User: How can a binder grip a patch where a few leucines lie among polar side chains and exposed backbone, groups that water already satisfies? That is the problem at this site on the transcriptional regulator Spx from Lactobacillaceae.

The target sequence is: MINLYVSSSSASSRKAKEWLEANGIEFKERNIGRKPLTRDEIKQLLSLTENGSEDIVSTRARMYGKIKSKIDNLTLSQLIDVLVKNQELIKRPIIFNDRIMQIGFSEEDIRAFLPRSVRKQNLELMTKKALTV

The starting minibinder is: SMADSFEEFLRREYKKAVFEGSLAADVYRIVLGRVLIRRAGGKPVTAQILKRAYEERAVVLSDYIPEYLELEGVRELKARIEKYAREEQ

In silico complex, binder last:
Amino acid sequence: MINLYVSSSSASSRKAKEWLEANGIEFKERNIGRKPLTRDEIKQLLSLTENGSEDIVSTRARMYGKIKSKIDNLTLSQLIDVLVKNQELIKRPIIFNDRIMQIGFSEEDIRAFLPRSVRKQNLELMTKKALTV
Amino acid sequence: SMADSFEEFLRREYKKAVFEGSLAADVYRIVLGRVLIRRAGGKPVTAQILKRAYEERAVVLSDYIPEYLELEGVRELKARIEKYAREEQ
């Protein structure tokens, strides 16, 4: 099951949703501005990160400017509390399943969510085009 | 320096964990990455920074991998961070 975390004001969230729909991919959408993530849901995202909390914390959020001097020194529990209380600090969109997570919209990287058969077929077509005289 | 010694420890233990196929490699990668970013930015590597990096991977993963904290490499990293914290005092 693919999960899509979005916000109403995010153009890249809209692009990610449109891409998933255009490719006939089933997903469960969550507007995290309307239904905030819980502590356990934030831990789930952290478990999928490659580089820890910096993968999911938005430095562009207004609240980030307020906590910028403190955030590096928070304990994990304190960081999660801040994120629960201030969902704007969480990057959007986030697309994930039980194995992988994509943060933001990248047309190249989001292809990882295509079914294996489709990804294999697309690679074969691209290779064939590159080799055409 | 204390940060130099710790980075050497991390690089050695990360390389070992990768070679052995140990799941401990994940927490070493996260902590080593945090140290390298801090040093490149001219920022101090404090015990609190190390503890947070450790927690973000090891403690989080322990919810999904029940014996993760019992891995020798993970226990050794925690002990070494605790030593770092005592020396910082």

Advisor: It has to replace the displaced water with suitable partners, here supplied by its second and third helices. The structures, and every verdict on whether a mutation helps, hurts or leaves binding alone, are computed rather than measured. Each variant is made from the best design so far, called the reference, and compared with it.

User: In helix 3, binder Arg52 hydrogen-bonds to the backbone of target Ile71 and Leu74 and rests against Asp72, Thr75 and Leu79. What does Arg52Trp do?

Advisor: The variant is far less likely to bind, by the model, and has no reliable placement on the target. A rigid indole probably cannot reproduce arginine's reach and multiple hydrogen bonds.

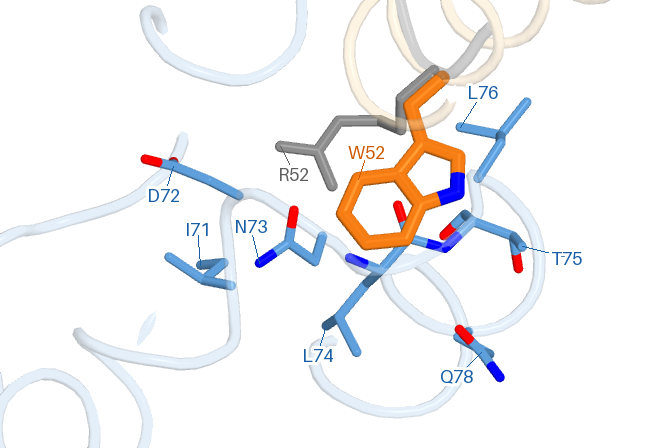
Arg52Trp is overlaid on the reference pose near target Ile71 to Leu76, with the old side chain gray, the new one orange and target residues blue. These views use one predicted model apiece and draw its polar contacts as dashes; the text counts only contacts that most of the models share.

User: Binder Arg57, on the same helix, hydrogen-bonds to the backbone of target Ser47 and Thr49. How does Arg57Leu fare?

Advisor: It is computed to be strongly unfavorable. Leucine finds no lasting contact, the binder shifts, and its Arg29 and Ile30 lose interactions with target Glu50 and Asn51. New contacts form elsewhere, but the arginine's bonds seem to be what holds the original alignment.

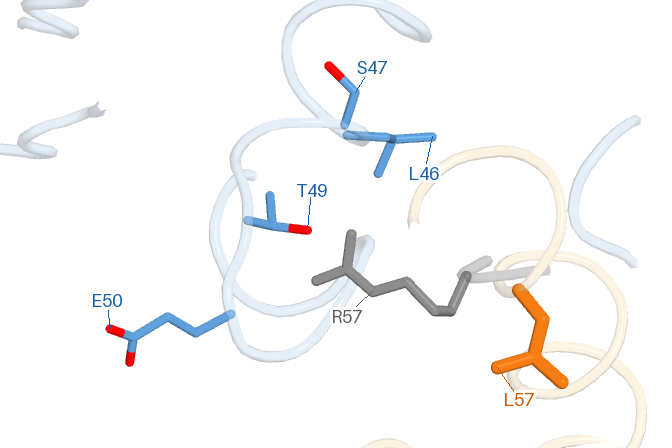
Arg57Leu is shown with target Leu46, Ser47, Thr49 and Glu50.

User: What about Glu56Asp? This helix 3 glutamate lies against target Ser53, bonding to both its backbone and its side chain.

Advisor: By the model, this variant is much less likely to bind. No dependable complex emerges. The charge is unchanged, which suggests that a side chain one carbon shorter cannot reach the serine properly.

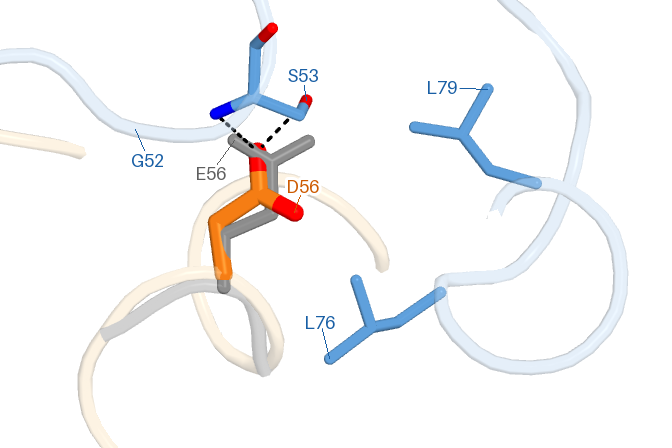
Glu56Asp appears beside target Gly52, Ser53, Leu76 and Leu79.

User: Binder Ile65 sits in a loop, with no consistent target contact. What happens with Ile65Glu?

Advisor: The mutation is computed to be favorable, and this variant becomes the reference. The glutamate also has no steady partner, although binder Arg52 now touches target Leu76. The contacts do not clearly explain the gain; a charged residue may simply suit the loop.

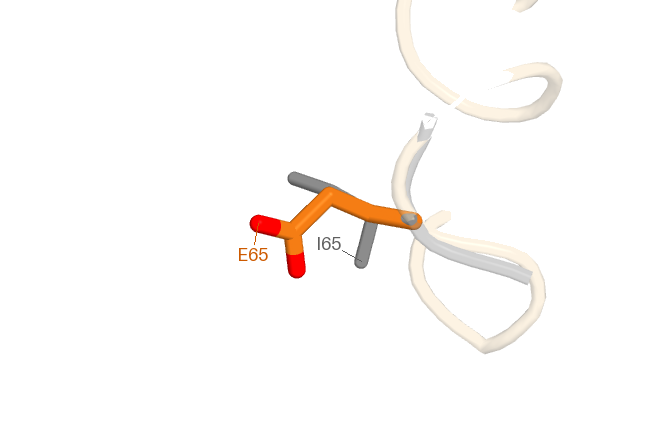
Ile65Glu is shown with no target residue close enough to draw.

User: Binder Gly41, in helix 2, also lacks a regular target contact. And Gly41Arg?

Advisor: This variant is more likely to bind, by the model, so the reference now carries Gly41Arg along with Ile65Glu. The arginine only grazes target Glu54, while binder Arg57 gains a bond to the side chain of target Thr49. Charge attraction could contribute, as could a steadier helix once glycine is replaced.

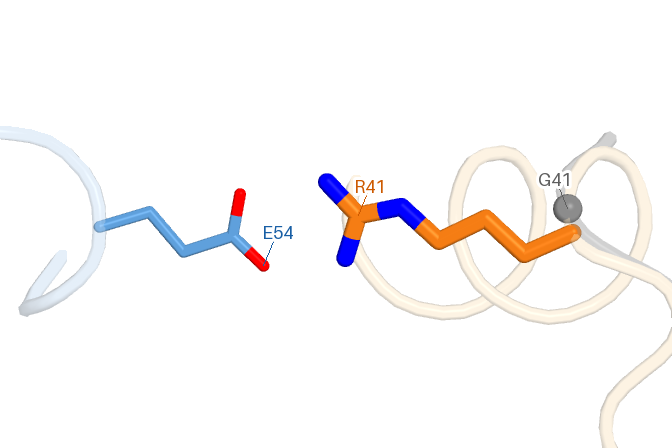
Gly41Arg is drawn with target Glu54.

User: Binder Ile30, in helix 2, leans on target Asn51. What comes of Ile30Phe?

Advisor: It is computed to be about neutral, and the reference stays. The ring covers target Asn51 and Gly52, but binder Arg52, Glu56 and Arg57 each lose a contact, which may cancel the benefit.

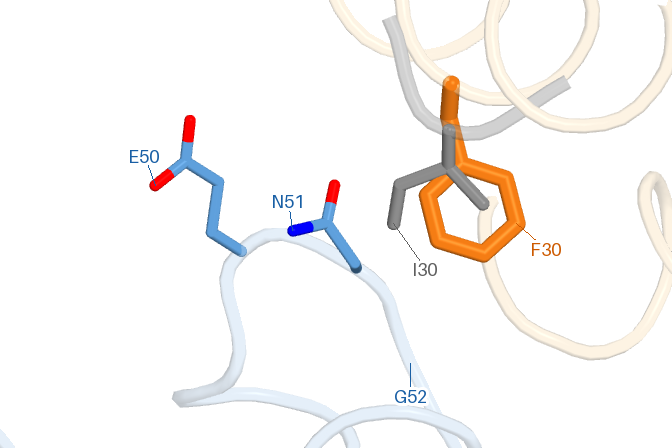
Ile30Phe appears with target Glu50, Asn51 and Gly52.

User: And Ile30Val, at that same contact with target Asn51?

Advisor: The variant is less likely to bind, by the model. Valine still meets Asn51, and binder Arg34 settles against target Glu54, but the smaller side chain probably buries less of the target loop.

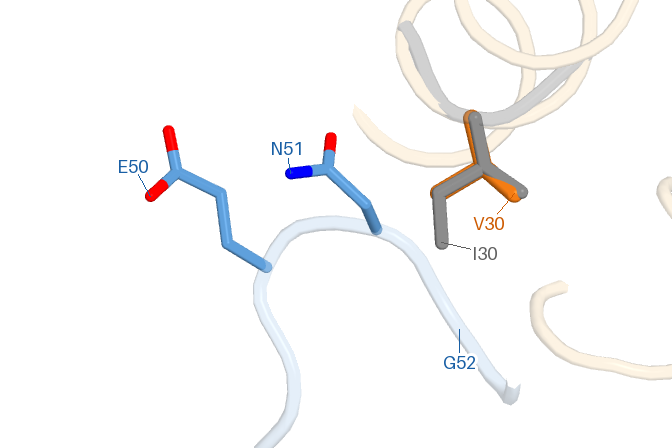
Ile30Val is shown beside target Glu50, Asn51 and Gly52.

User: Binder Ile49, in helix 3, rests on target Asp72. How does Ile49Val compare?

Advisor: By the model, it is about as likely to bind as the reference, and it is not carried forward. Valine only brushes target Asp72 and Asn73, while binder Arg38 adds contact with Asp72, perhaps making up the difference.

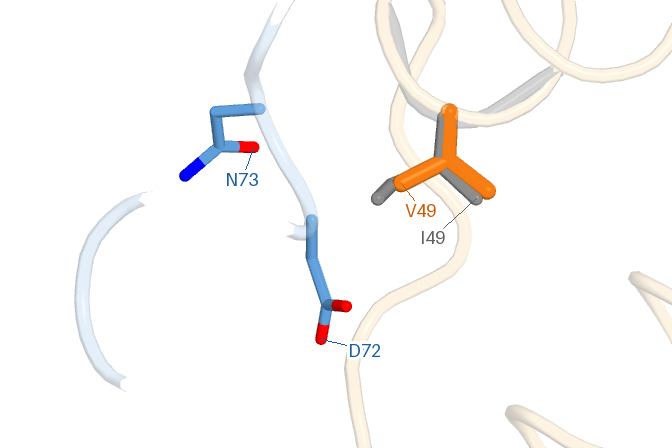
Ile49Val is drawn with target Asp72 and Asn73.

User: In the current reference, binder Arg52 bonds to the backbone of target Ile71 and Leu74 and touches Thr75, Leu76 and Leu79. What about Arg52Tyr?

Advisor: That mutation is computed to be highly unfavorable, with no trustworthy bound arrangement. One hydroxyl on a stiff ring presumably cannot stand in for the several donors of a guanidinium group.

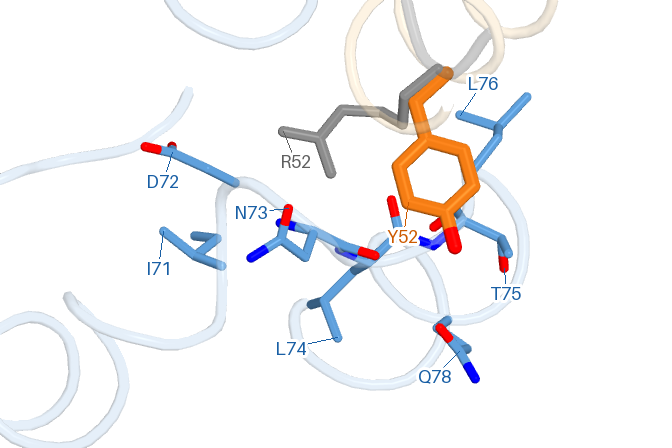
Arg52Tyr is overlaid on the reference pose near target Ile71 to Leu76.

User: Back at binder Ile30, against target Asn51, what does Ile30Ser do?

Advisor: It leaves the design far less likely to bind, by the model. Serine makes only glancing contact with target Glu50, Asn51 and Gly52, and binder Arg57 loses its bond to the target Thr49 side chain. Taken with valine and phenylalanine, this suggests that the position needs enough nonpolar bulk.

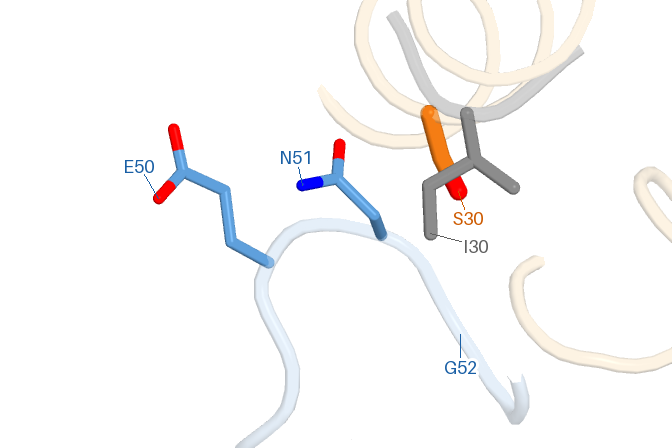
Ile30Ser appears beside target Glu50, Asn51 and Gly52.

User: How about Arg52Phe, replacing the arginine that bonds to target Ile71 and Leu74?

Advisor: It is computed to be very unfavorable, and the binder's position is uncertain. Phenylalanine's side chain has no hydrogen-bond donor, so it likely leaves those backbone carbonyls without a partner.

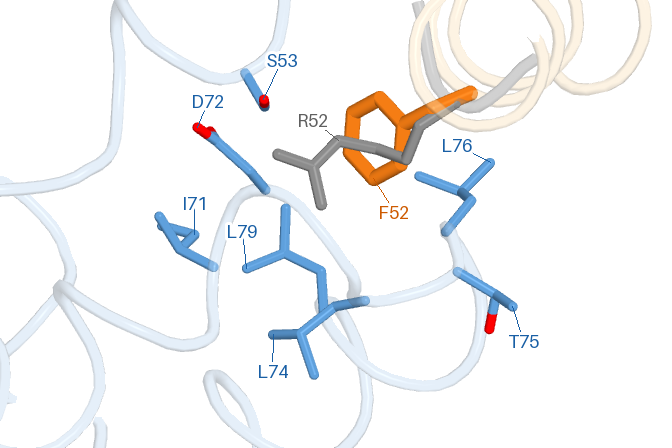
Arg52Phe is shown with target residues including Ile71, Leu74 and Leu79.

User: Binder Glu55, in helix 3, touches target Leu76 and hydrogen-bonds to its backbone. What follows from Glu55Lys?

Advisor: The variant is less likely to bind, by the model. Lysine keeps the contact but loses the hydrogen bond, probably because the backbone NH needs an acceptor, which lysine's side chain cannot supply.

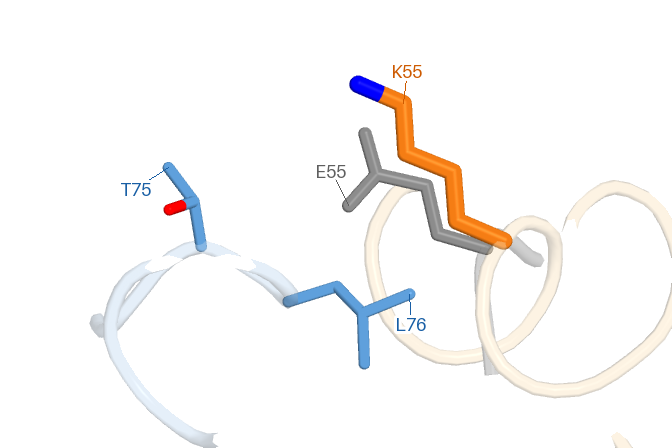
Glu55Lys is drawn with target Thr75 and Leu76.

User: And Glu55Arg, at the same spot beside target Leu76?

Advisor: This one is computed to be strongly unfavorable. Arginine likewise lies against Leu76 without the backbone bond, consistent with a need for an acceptor. The contacts do not show why it costs more than lysine.

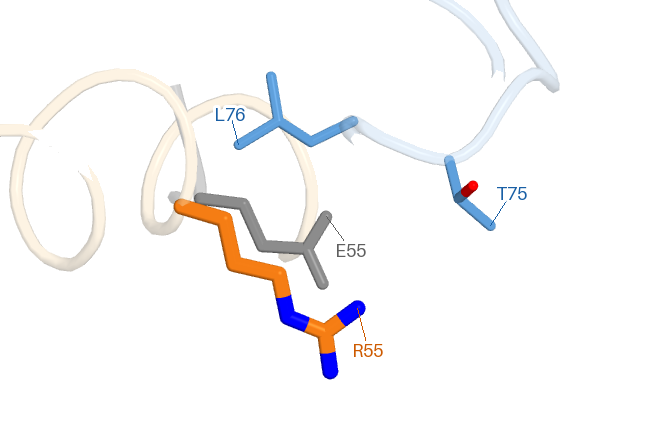
Glu55Arg appears with target Thr75 and Leu76.

User: Binder Arg34, in helix 2, forms a salt bridge with target Glu54 in the reference. What does Arg34Leu do?

Advisor: By the model, the variant is much less likely to bind. Leucine hardly reaches Glu54, and binder Glu55 and Val60 lose interactions with target Leu76 and Leu46. Binder Arg38 picks up a salt bridge to Glu54, but apparently cannot replace the original one.

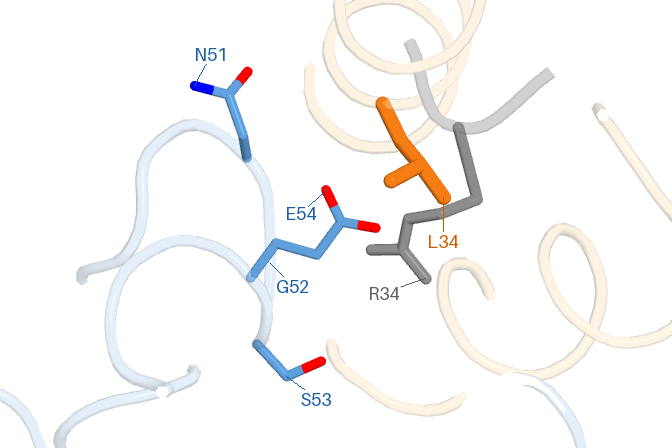
Arg34Leu is shown beside target Asn51 to Glu54.

User: What if Arg34Asn replaces that partner of target Glu54 with a neutral polar residue?

Advisor: The mutation is computed to be highly unfavorable. Asparagine bonds to the backbone of target Asn51, but the salt bridge is gone, and binder Glu55 and Val60 suffer the same losses as with leucine. Polarity alone seems insufficient without arginine's charge and length.

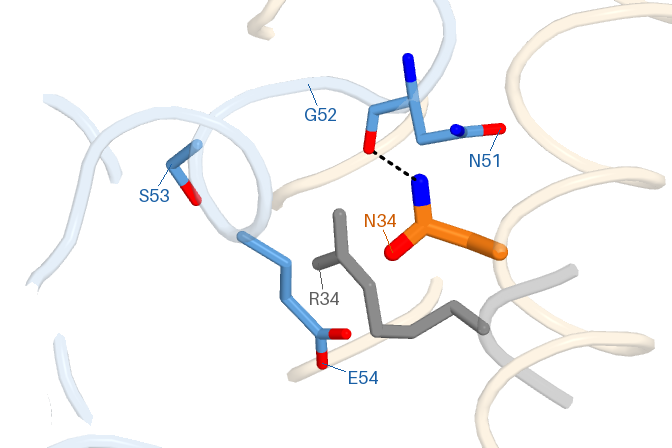
Arg34Asn is drawn with target Asn51 to Glu54.

User: Arg52Lys keeps the positive charge facing the backbone of target Ile71 and Leu74. How does it fare?

Advisor: It is far less likely to bind, by the model. Lysine bonds to the backbone of target Ile71, Asp72 and Leu74, but loses the packing against Thr75, Leu76 and Leu79, and binder Glu55 loses its bond to target Leu76. Together with the aromatic variants, this suggests that the site needs both arginine's donors and its shape.

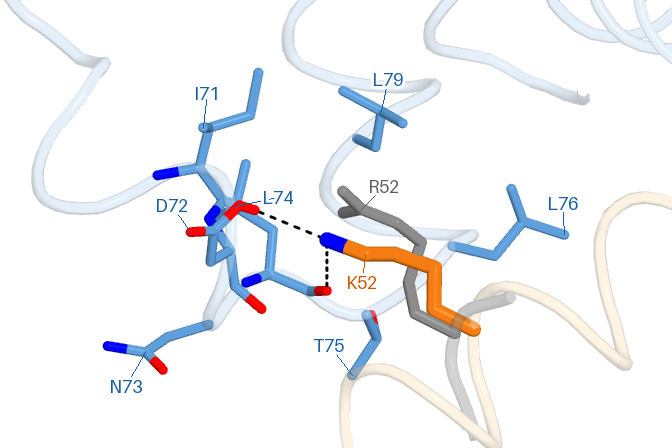
Arg52Lys appears with target Ile71 to Leu76 and Leu79.

User: What about Glu56Lys, where the binder's glutamate makes its hydrogen bonds to target Ser53?

Advisor: It is computed to be very unfavorable, and no convincing bound structure results. Lysine cannot accept those bonds. Given the aspartate result, the position probably requires an acceptor at the right distance.

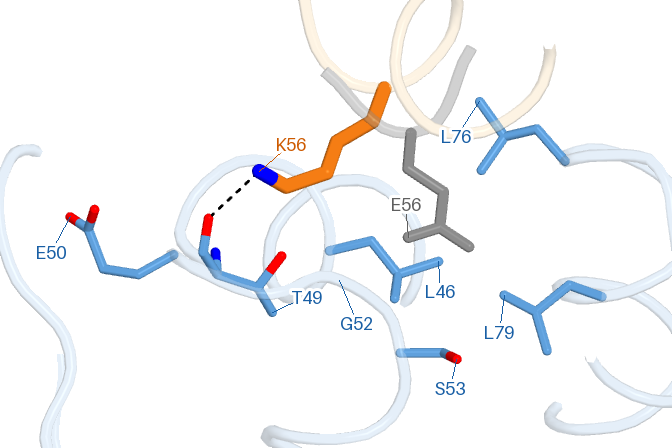
Glu56Lys is shown with target residues including Gly52, Ser53 and Leu76.

User: Binder Arg57 now bonds to both the backbone and the side chain of target Thr49. What happens with Arg57Ser?

Advisor: The variant is less likely to bind, by the model. Serine has no stable contact and the binder moves: its Arg29 and Ile30 lose interactions with target Glu50 and Asn51, while its Arg34 engages that loop. As with leucine, the shift suggests that Arg57 anchors the pose.

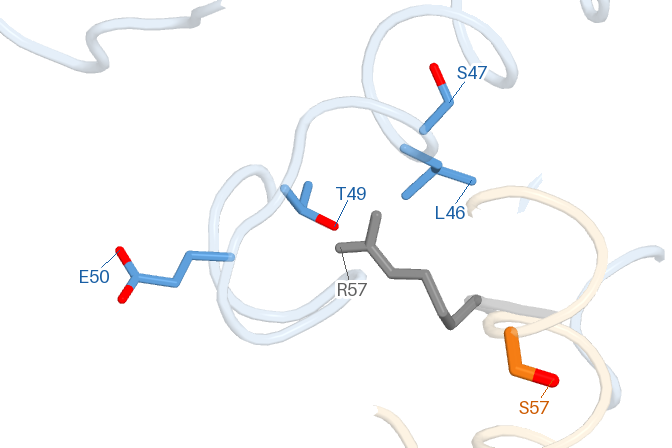
Arg57Ser is drawn with target Leu46, Ser47, Thr49 and Glu50.

User: Binder Ile37, in helix 2, just skims target Glu54. What does Ile37Arg do?

Advisor: It is computed to be favorable and joins the reference. Arginine lies against target Asn51 and forms a salt bridge with Glu54. Binder Arg34 also gains packing against Glu54, though binder Arg57 loses its bond to the target Thr49 side chain. The longer, positive side chain likely turns a marginal contact into a useful one.

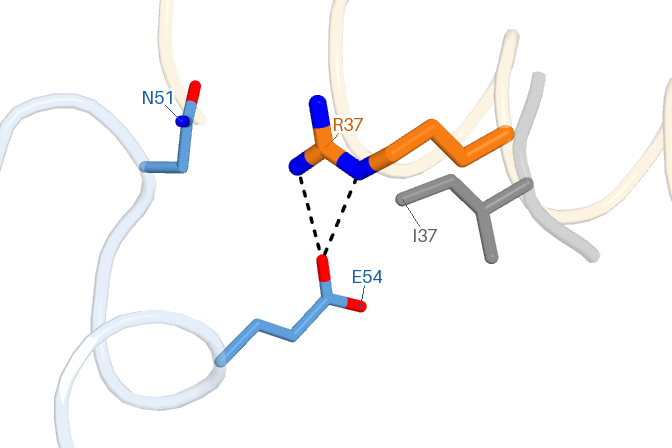
Ile37Arg appears beside target Asn51 and Glu54.

User: Which design is best overall?

Advisor: The one combining Ile37Arg, Gly41Arg and Ile65Glu. By the model, it is far more likely to bind than the starting design, and its interface is predicted with confidence.

Its sequence is: SMADSFEEFLRREYKKAVFEGSLAADVYRIVLGRVLRRRARGKPVTAQILKRAYEERAVVLSDYEPEYLELEGVRELKARIEKYAREEQ

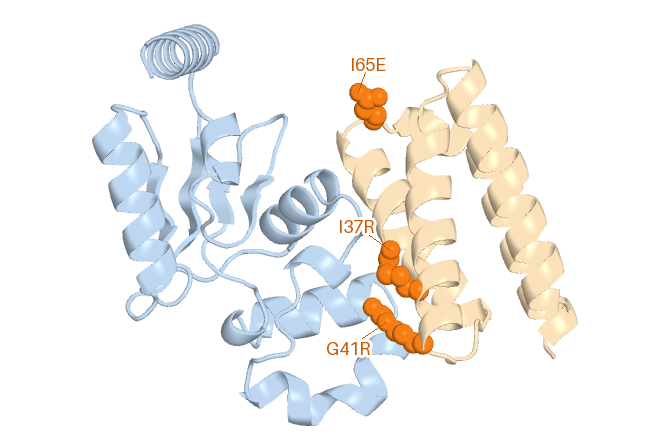
The final complex shows the target in pale blue and the binder in pale orange, with side chains that differ from the start as orange spheres.

User: So what does this target want from a binder?

Advisor: The predictions favor long polar side chains on helix 3 that pair with exposed target backbone. Binder Arg52 donates hydrogen bonds to target Ile71 and Leu74, and binder Arg57 to target Ser47 and Thr49. Binder Glu55 and Glu56 supply acceptors for target Leu76 and Ser53, respectively.

On helix 2, they favor positive charge around target Glu54, which forms salt bridges with binder Arg34, Arg37 and Arg41 in the final design. Binder position 30 prefers a sizable nonpolar residue, isoleucine or phenylalanine, while position 49 tolerates valine. Glutamate is favored over isoleucine at binder loop position 65, for unclear reasons. Binder Arg38 and Asp63 add salt bridges to target Asp72 and Lys43, although no variant tests them.

The predictions argue against aromatic residues or lysine at binder position 52, positive charge at 55 or 56, smaller residues at 30, and giving up the arginines at 34 or 57. Even swaps that keep the charge, such as Glu56Asp and Arg52Lys, are computed to be strongly unfavorable, so reach and shape appear to matter along with charge.